# Substitutions in an antibody Fv against a BON domain-containing protein

The target is a BON domain-containing protein from Rhodocyclales, and the sequence used here may be just one domain of it.

Target sequence: MEQVSQNPMDLPAAEAAKLVKRLVPAVDKDGKPTGKDEEVAVKAAEVFANRVRGDVLTVVTIDGQKLTGRVPPAKAEK

Starting Fv: VH: EVQLVESGGGLVQPGGSLRLSCAASGFSIIRYLMHWVRQAPGKGLEWVGLIILLKGETIYDPKFQDRATISADNSKNTAYLQMNSLRAEDTAVYYCARFSYSEPDYWGQGTLVTVSS VL: DIQMTQSPSSLSASVGDRVTITCRASRDIDNSLNWYQQKPGKAPKVLIYYAKRLTEGVPSRFSGSGSGTDYTLTISSLQPEDFATYYCLQDYDERATFGQGTKVEIK

In silico complex, binder last:
């Protein structure tokens, strides 16, 4: 009765990739950093592992970065 | 400094096979996606496939799926493209490339494969 | 599979002209688009990655714009060394797809 889900849920790599972004330094038209950040997409191919705990998704990339995102509400189902 | 050097091109007869090498230096291929791209003379760029060494996965354009094999040897920091059942239309310069989604990609200078009787 | 439609296939322009080249993806690729320059006998050179990030060392007359399915490479003032063939590449999903290429010729 007490056994709530003990195992982290993972998503298919393509779905996980859509739920996270990297922050990288924004660049101006000369390629120089502007001092601001911008978001860049994460690709399915670079997702090494992912884990869902509650509504928080954690993604580890093949280059070793750890990224965080949110899983859509339960209406998105399953 | 990042470098990619393709080798193994040359003249091959129709129906034959080849194995191309992509020797990398200045980075470890295990941390990247290693792609193969080709270009027939006078034509555009055509993606062949990739290997994700850390995941043990390969992905191909469907037109090459049944006759191309991409592999890698991490101890030699080298990726490979094996192609079988070669035809005249496989004549192309073959490039390898290192891709990363947070950095610009890097390309080798290519190796020419000529399929001719 | 994501198809890329690049246009025009060729164009003629004079030094100093503003040149635009477009790529349209068959579906939203979330800025996962690179632009390459290729000169005869040479490997492609990445100019712009992630739709609008200029690669270090590439002249600022090159810029990328767009979002969703529609992307544009602009050369604000064409120089003699810019006569080349240009390609876009989408790498949004597992398989990459090149546009057909645009040859930029001197008028």

Numbering runs sequentially along each chain, not by an antibody scheme. None of these antibodies has been made or assayed: all structures and outcomes are computed.

The site on the target includes the strand residues V24, P25, E38 and V40, a charged loop from D28 to K32, a short helical stretch from A44 to E46, and the hydrophobic V47, F48 and I62. At the start, VH covers the helix and this hydrophobic patch, VL lies over the strands and the charged loop, and both reach target K43. Each variant is built on the working design, the best so far, and compared with it.

## 1. VH L54W

VH L54, in CDR-H2, rests against target F48 and I62. With tryptophan in its place, the variant is predicted to bind worse. The complex cannot be modelled reliably, so no new contacts can be assigned. Tryptophan is hydrophobic like leucine but much larger and more rigid, and it may not fit here. The starting Fv remains the working design.

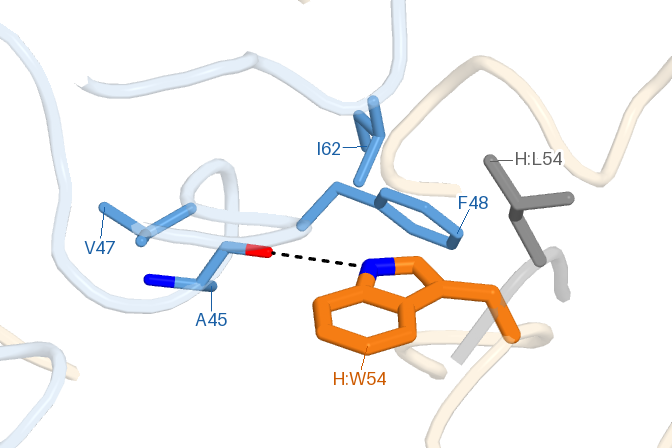
VH L54W near target F48 and I62, with the old side chain gray, the new one orange and target residues blue. Only one of the repeated predictions is pictured each time, with dashes for its possible hydrogen bonds; the description keeps to bonds found in a majority of the models.

## 2. VH L33F and VH Y101H

VH L33, in CDR-H1, contacts target A45 and I62, while VH Y101, in CDR-H3, lies against target K43 and E46. Together, the substitutions are predicted to be harmless, with no clear benefit.

VH F33 spreads over target K43, A45, E46 and I62. VH H101 keeps the K43 contact and hydrogen-bonds to the backbone of target A41. Further hydrogen bonds form elsewhere, although VH K55 loses its packing against target V47. A longer list of contacts need not mean a better design, and the pair is dropped.

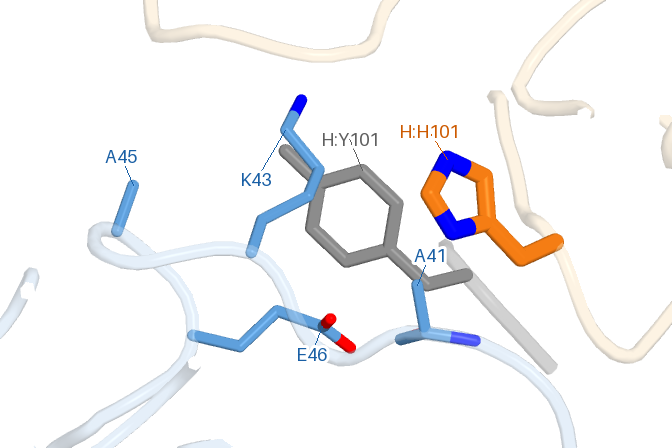
VH Y101H beside target A41, K43, A45 and E46.

## 3. VH F99I

VH F99, in CDR-H3, has no persistent contact with the target. The isoleucine variant outperforms the working design in silico by a wide margin.

Isoleucine makes no persistent contact either, but other residues adjust. VH L33 picks up target K43, VH Y101 trades target E46 for A41, and VL R53 loses target V24. These small changes do not explain so large a gain. Possibly the smaller, branched side chain lets CDR-H3 settle into a more suitable shape. VH F99I is carried forward.

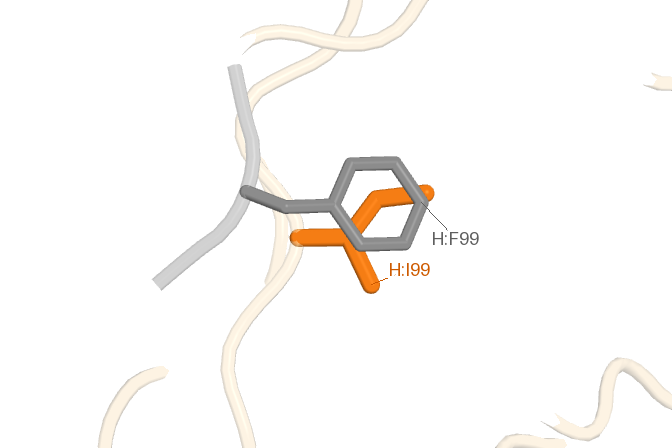
VH F99I, with no target residue near enough to be drawn.

## 4. VH S102L and VL D30W

VH S102, in CDR-H3, only brushes target R22, V24 and V40. VL D30, in CDR-L1, forms a salt bridge with target K21. This combination is predicted to be harmful.

VH L102 leans against target R22, while VL W30 finds no steady partner. The Fv shifts on the target: VH Y101 gains hydrogen bonds, but VH L33, VL Y50 and VL L54 each lose a contact. Giving up the salt bridge is a plausible cost, although the two substitutions cannot be separated. Neither is kept.

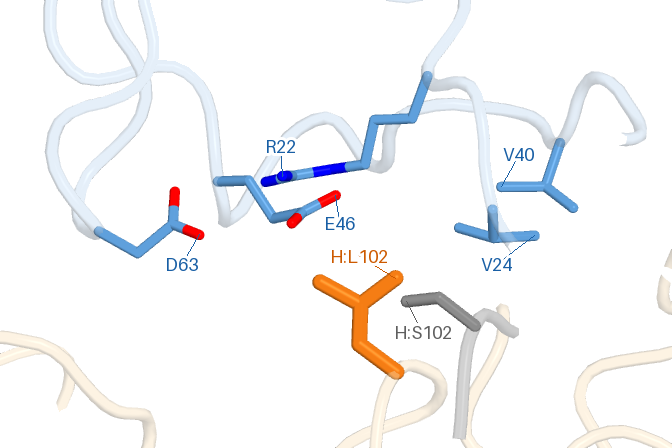
VH S102L with target residues including R22, V24 and V40.

## 5. VH Y101M and VL D91E

VH Y101 now lies against target A41 and K43, and VL D91, in CDR-L3, makes only marginal contact with that lysine. The variant is predicted to bind about as well as the working design.

VH M101 merely grazes target V40, while the longer VL E91 reaches K43 and keeps a negative charge near it. One change may offset the other, or both may matter little. The working design stays as it is.

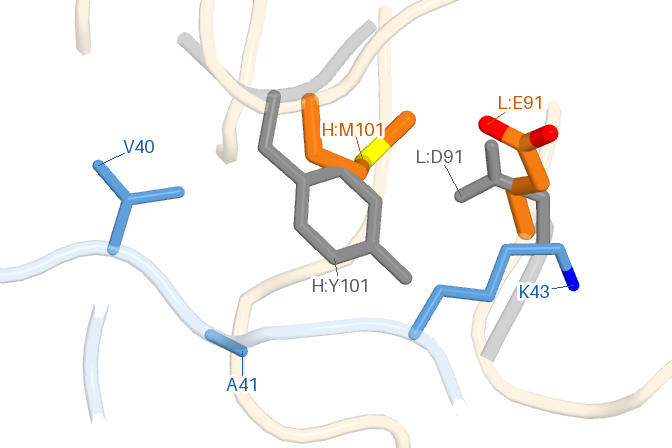
VH Y101M and VL D91E around target V40, A41 and K43.

## 6. VL L54K

VL L54, in CDR-L2, sits against K29 and D30 of the target's charged loop. Lysine here is predicted to be neutral.

It stays against target K29 and hydrogen-bonds to its backbone, but forms no salt bridge with target D30. VL R53 also regains target V24. A hydrogen bond on an exposed loop competes with water, which may be why it adds little. The substitution is not kept.

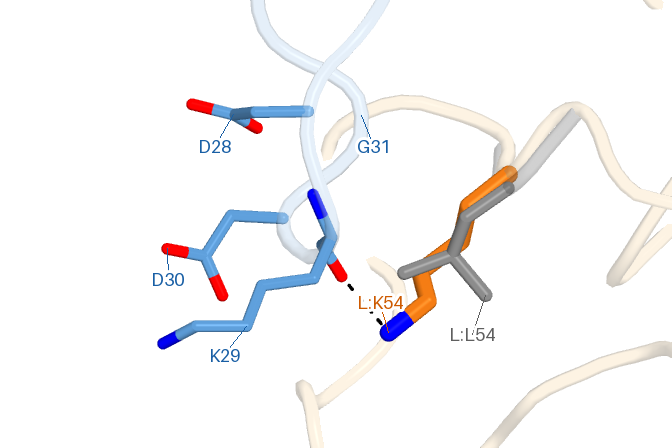
VL L54K next to target D28, K29, D30 and G31.

## 7. VL L54A

The same leucine, touching target K29 and D30, now becomes alanine. This variant is predicted to bind better.

Alanine retains only the K29 contact, yet VH gains elsewhere: its L33 reaches target E46, its Y101 reaches target V40, and its I99 backbone hydrogen-bonds to target K43. Since the long lysine brought no gain, size seems to matter more than charge here. A short side chain may let the whole Fv seat more comfortably. VL L54A joins the working design.

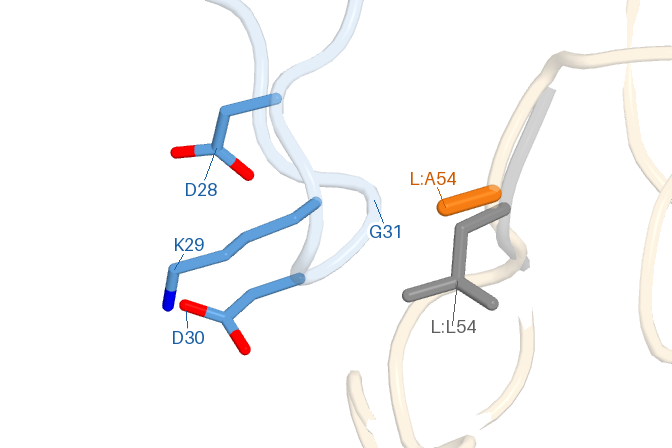
VL L54A next to target D28, K29, D30 and G31.

## 8. VL T55N

VL T55, in CDR-L2, lies just within reach of target D30 and G31. In silico, the asparagine variant performs much like the working design.

Asparagine is equally peripheral. Around target K43, a backbone hydrogen bond from VL D91 appears and the one from VH I99 disappears, while VH L33 and VH K55 each lose a contact. Exchanging small polar residues at the rim probably matters little, and threonine stays.

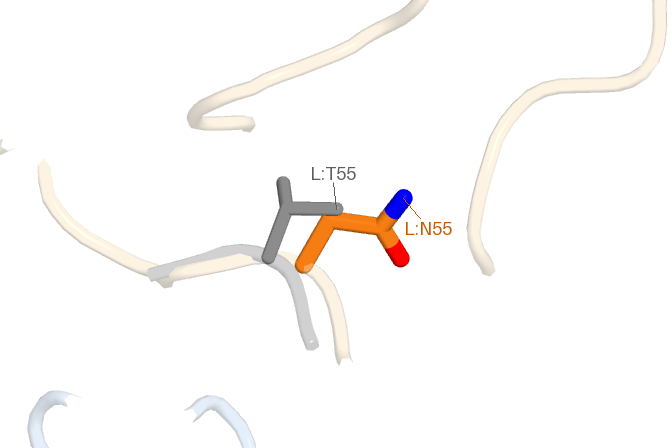
VL T55N, with no target residue close enough to show.

## 9. VH I52V and VL K52H

VH I52, in CDR-H2, touches target A45 and I62. VL K52, in CDR-L2, has no lasting contact. The pair is predicted to be helpful.

VH V52 keeps only the I62 contact, and VL H52 forms a hydrogen bond with target E38, which already pairs with VL R53. The VH I99 backbone bond to target K43 is lost. A second partner for the glutamate is an appealing explanation, but the smaller valine may also contribute, and neither is tried alone. Both are carried forward.

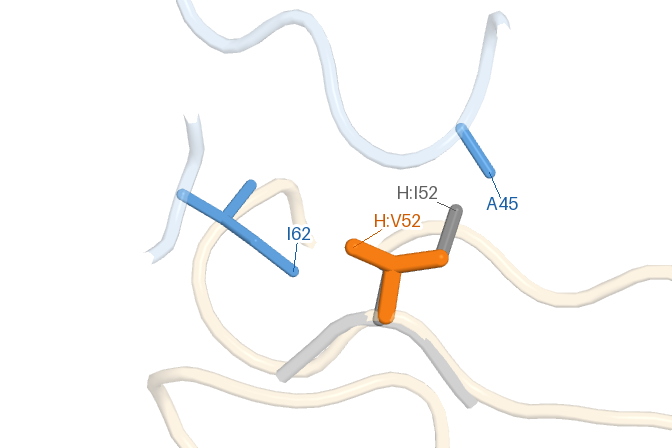
VH I52V beside target A45 and I62.

## 10. VL R53Y

VL R53, in CDR-L2, lies along target V24, V27 and E38, forming a salt bridge with E38 and a hydrogen bond to the backbone of target P25. With tyrosine, the design underperforms badly in silico.

Tyrosine hydrogen-bonds to target E38 and contacts target V40, but the salt bridge and the links to V24, P25 and V27 are gone. VL H52 loses target E38 and VL A54 loses target K29, while VL Y50 gains a bond to target K21. Arginine probably suits this spot because its long chain covers the valines while its charged tip serves both an acid and the backbone. It is retained.

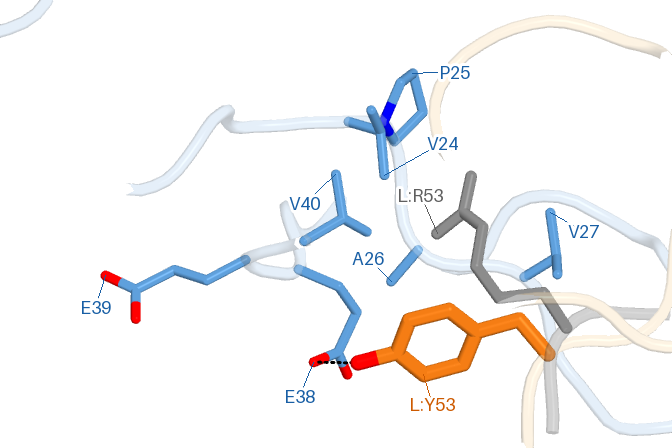
VL R53Y among target residues including V24, P25, V27 and E38.

## 11. VH L54F and VL D91G

VH L54 still rests on target F48 and I62. VL D91 now holds target K43 through a salt bridge and a backbone hydrogen bond. The variant is predicted to bind far worse.

No trustworthy arrangement of the complex emerges. Phenylalanine may crowd the site, as suspected for tryptophan, while glycine removes the charge facing K43 and may loosen CDR-L3. Either or both could be responsible, and both are discarded.

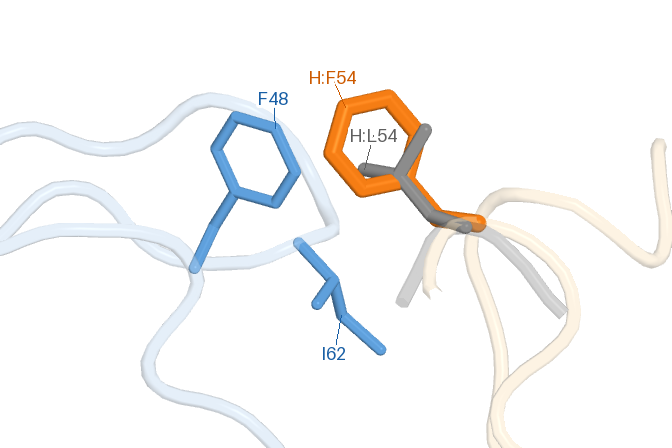
VH L54F near target F48 and I62, with the variant laid onto the earlier design's pose.

## 12. VH V52T

VH V52 contacts target I62. Replacing it with threonine is predicted to be harmless but no improvement.

Threonine touches target A45 instead, and the VH I99 backbone bond to target K43 returns. It is close to valine in size and shape, and the position appears to tolerate its hydroxyl. Valine stays in the working design.

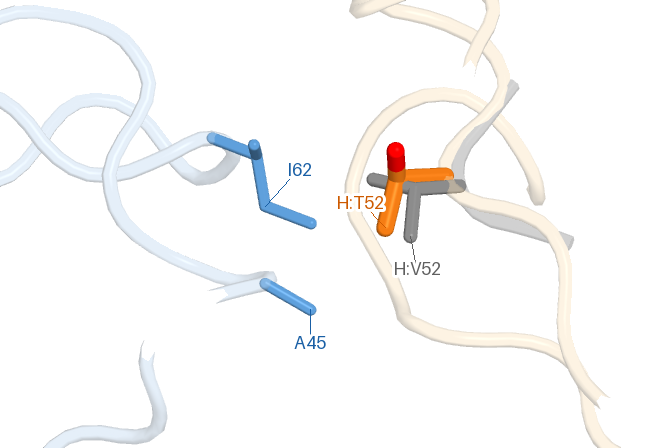
VH V52T beside target A45 and I62.

## 13. VH K55F

VH K55, in CDR-H2, hydrogen-bonds to the backbone of target A44, A45 and V47 and lies across target V47, F48 and I62. Phenylalanine is predicted to be harmful.

The ring keeps the hydrophobic contacts but makes none of the hydrogen bonds. Lysine's amino group probably caps the free backbone carbonyls at the end of the short helix, something a ring cannot do. The lysine remains.

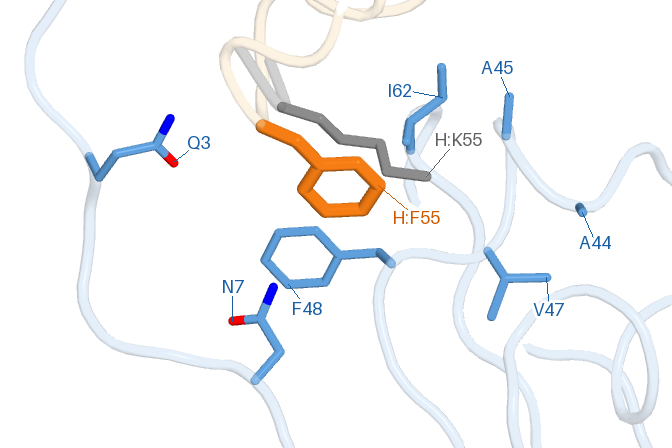
VH K55F among target residues including A44, A45, V47, F48 and I62.

## 14. VH V52A and VH S102I

VH V52 touches target I62, and VH S102 skims target R22, V24 and V40. Predicted binding is essentially unchanged by the pair.

VH A52 makes only faint contact with target A45, and VH L33 picks up target I62. VH I102 meets target V24, but VL R53 loses that valine and VH Y101 loses target V40 and A41. Contacts seem to be redistributed rather than added, and the pair is set aside.

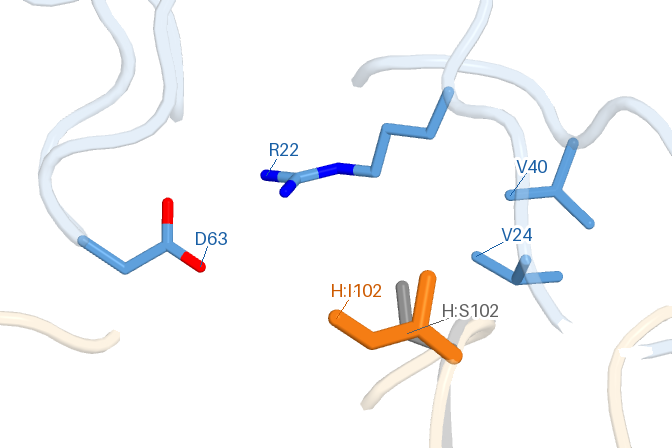
VH S102I with target R22, V24, V40 and D63.

## 15. VH L54S

VH L54, against target F48 and I62, becomes serine. The variant roughly matches the working design in silico.

Serine keeps the F48 contact but not the one with I62, and VH R31 loses its hydrogen bond to the I62 backbone. Alongside the tryptophan and phenylalanine variants, this suggests that the position accepts a smaller residue more readily than a large ring. Leucine is kept.

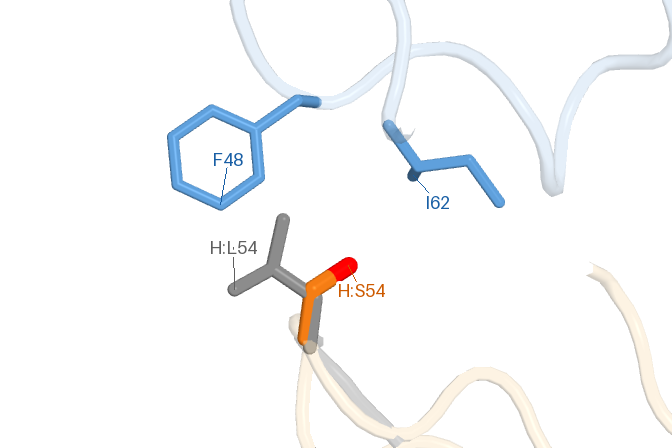
VH L54S near target F48 and I62.

## The final design

The best design comes from variant 9 and carries VH I52V, VH F99I, VL K52H and VL L54A. It is predicted to bind far better than the starting Fv, and its interface is modelled with confidence.

Final Fv: VH: EVQLVESGGGLVQPGGSLRLSCAASGFSIIRYLMHWVRQAPGKGLEWVGLIVLLKGETIYDPKFQDRATISADNSKNTAYLQMNSLRAEDTAVYYCARISYSEPDYWGQGTLVTVSS VL: DIQMTQSPSSLSASVGDRVTITCRASRDIDNSLNWYQQKPGKAPKVLIYYAHRATEGVPSRFSGSGSGTDYTLTISSLQPEDFATYYCLQDYDERATFGQGTKVEIK

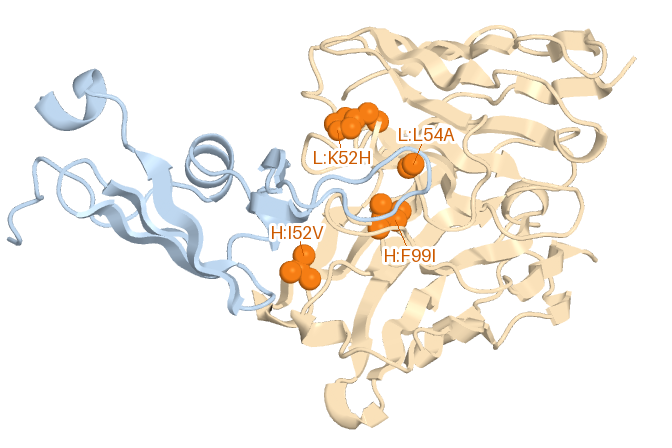
The whole final complex, with the target pale blue, the Fv pale orange and side chains that differ from the start as orange spheres.

## What this target wants

The predictions favor two long, positively charged side chains that combine packing with polar bonds. VL R53 spans target V24, P25, V27 and E38, and VH K55 binds the backbone at target A44, A45 and V47. An aromatic replacement at either position is predicted to be harmful, especially at VL 53.

Around them, VH R31 holds the backbone of target I62, VH L33 covers the helix, and VL Y50 and VH Y101 lie over target V40 and A41. VL H52 gives target E38 another partner. The acidic VL D30, E56 and D91 meet target K21, K32 and K43. These acids seem worth keeping, although D30 and D91 are removed only alongside other changes and E56 is never varied.

Elsewhere, the predictions favor modest size: isoleucine over phenylalanine at VH 99, alanine at VL 54, valine or threonine at VH 52, and leucine or serine at VH 54. They argue against large rings at VH 54, and against trading a salt bridge or backbone hydrogen bonds for hydrophobic bulk.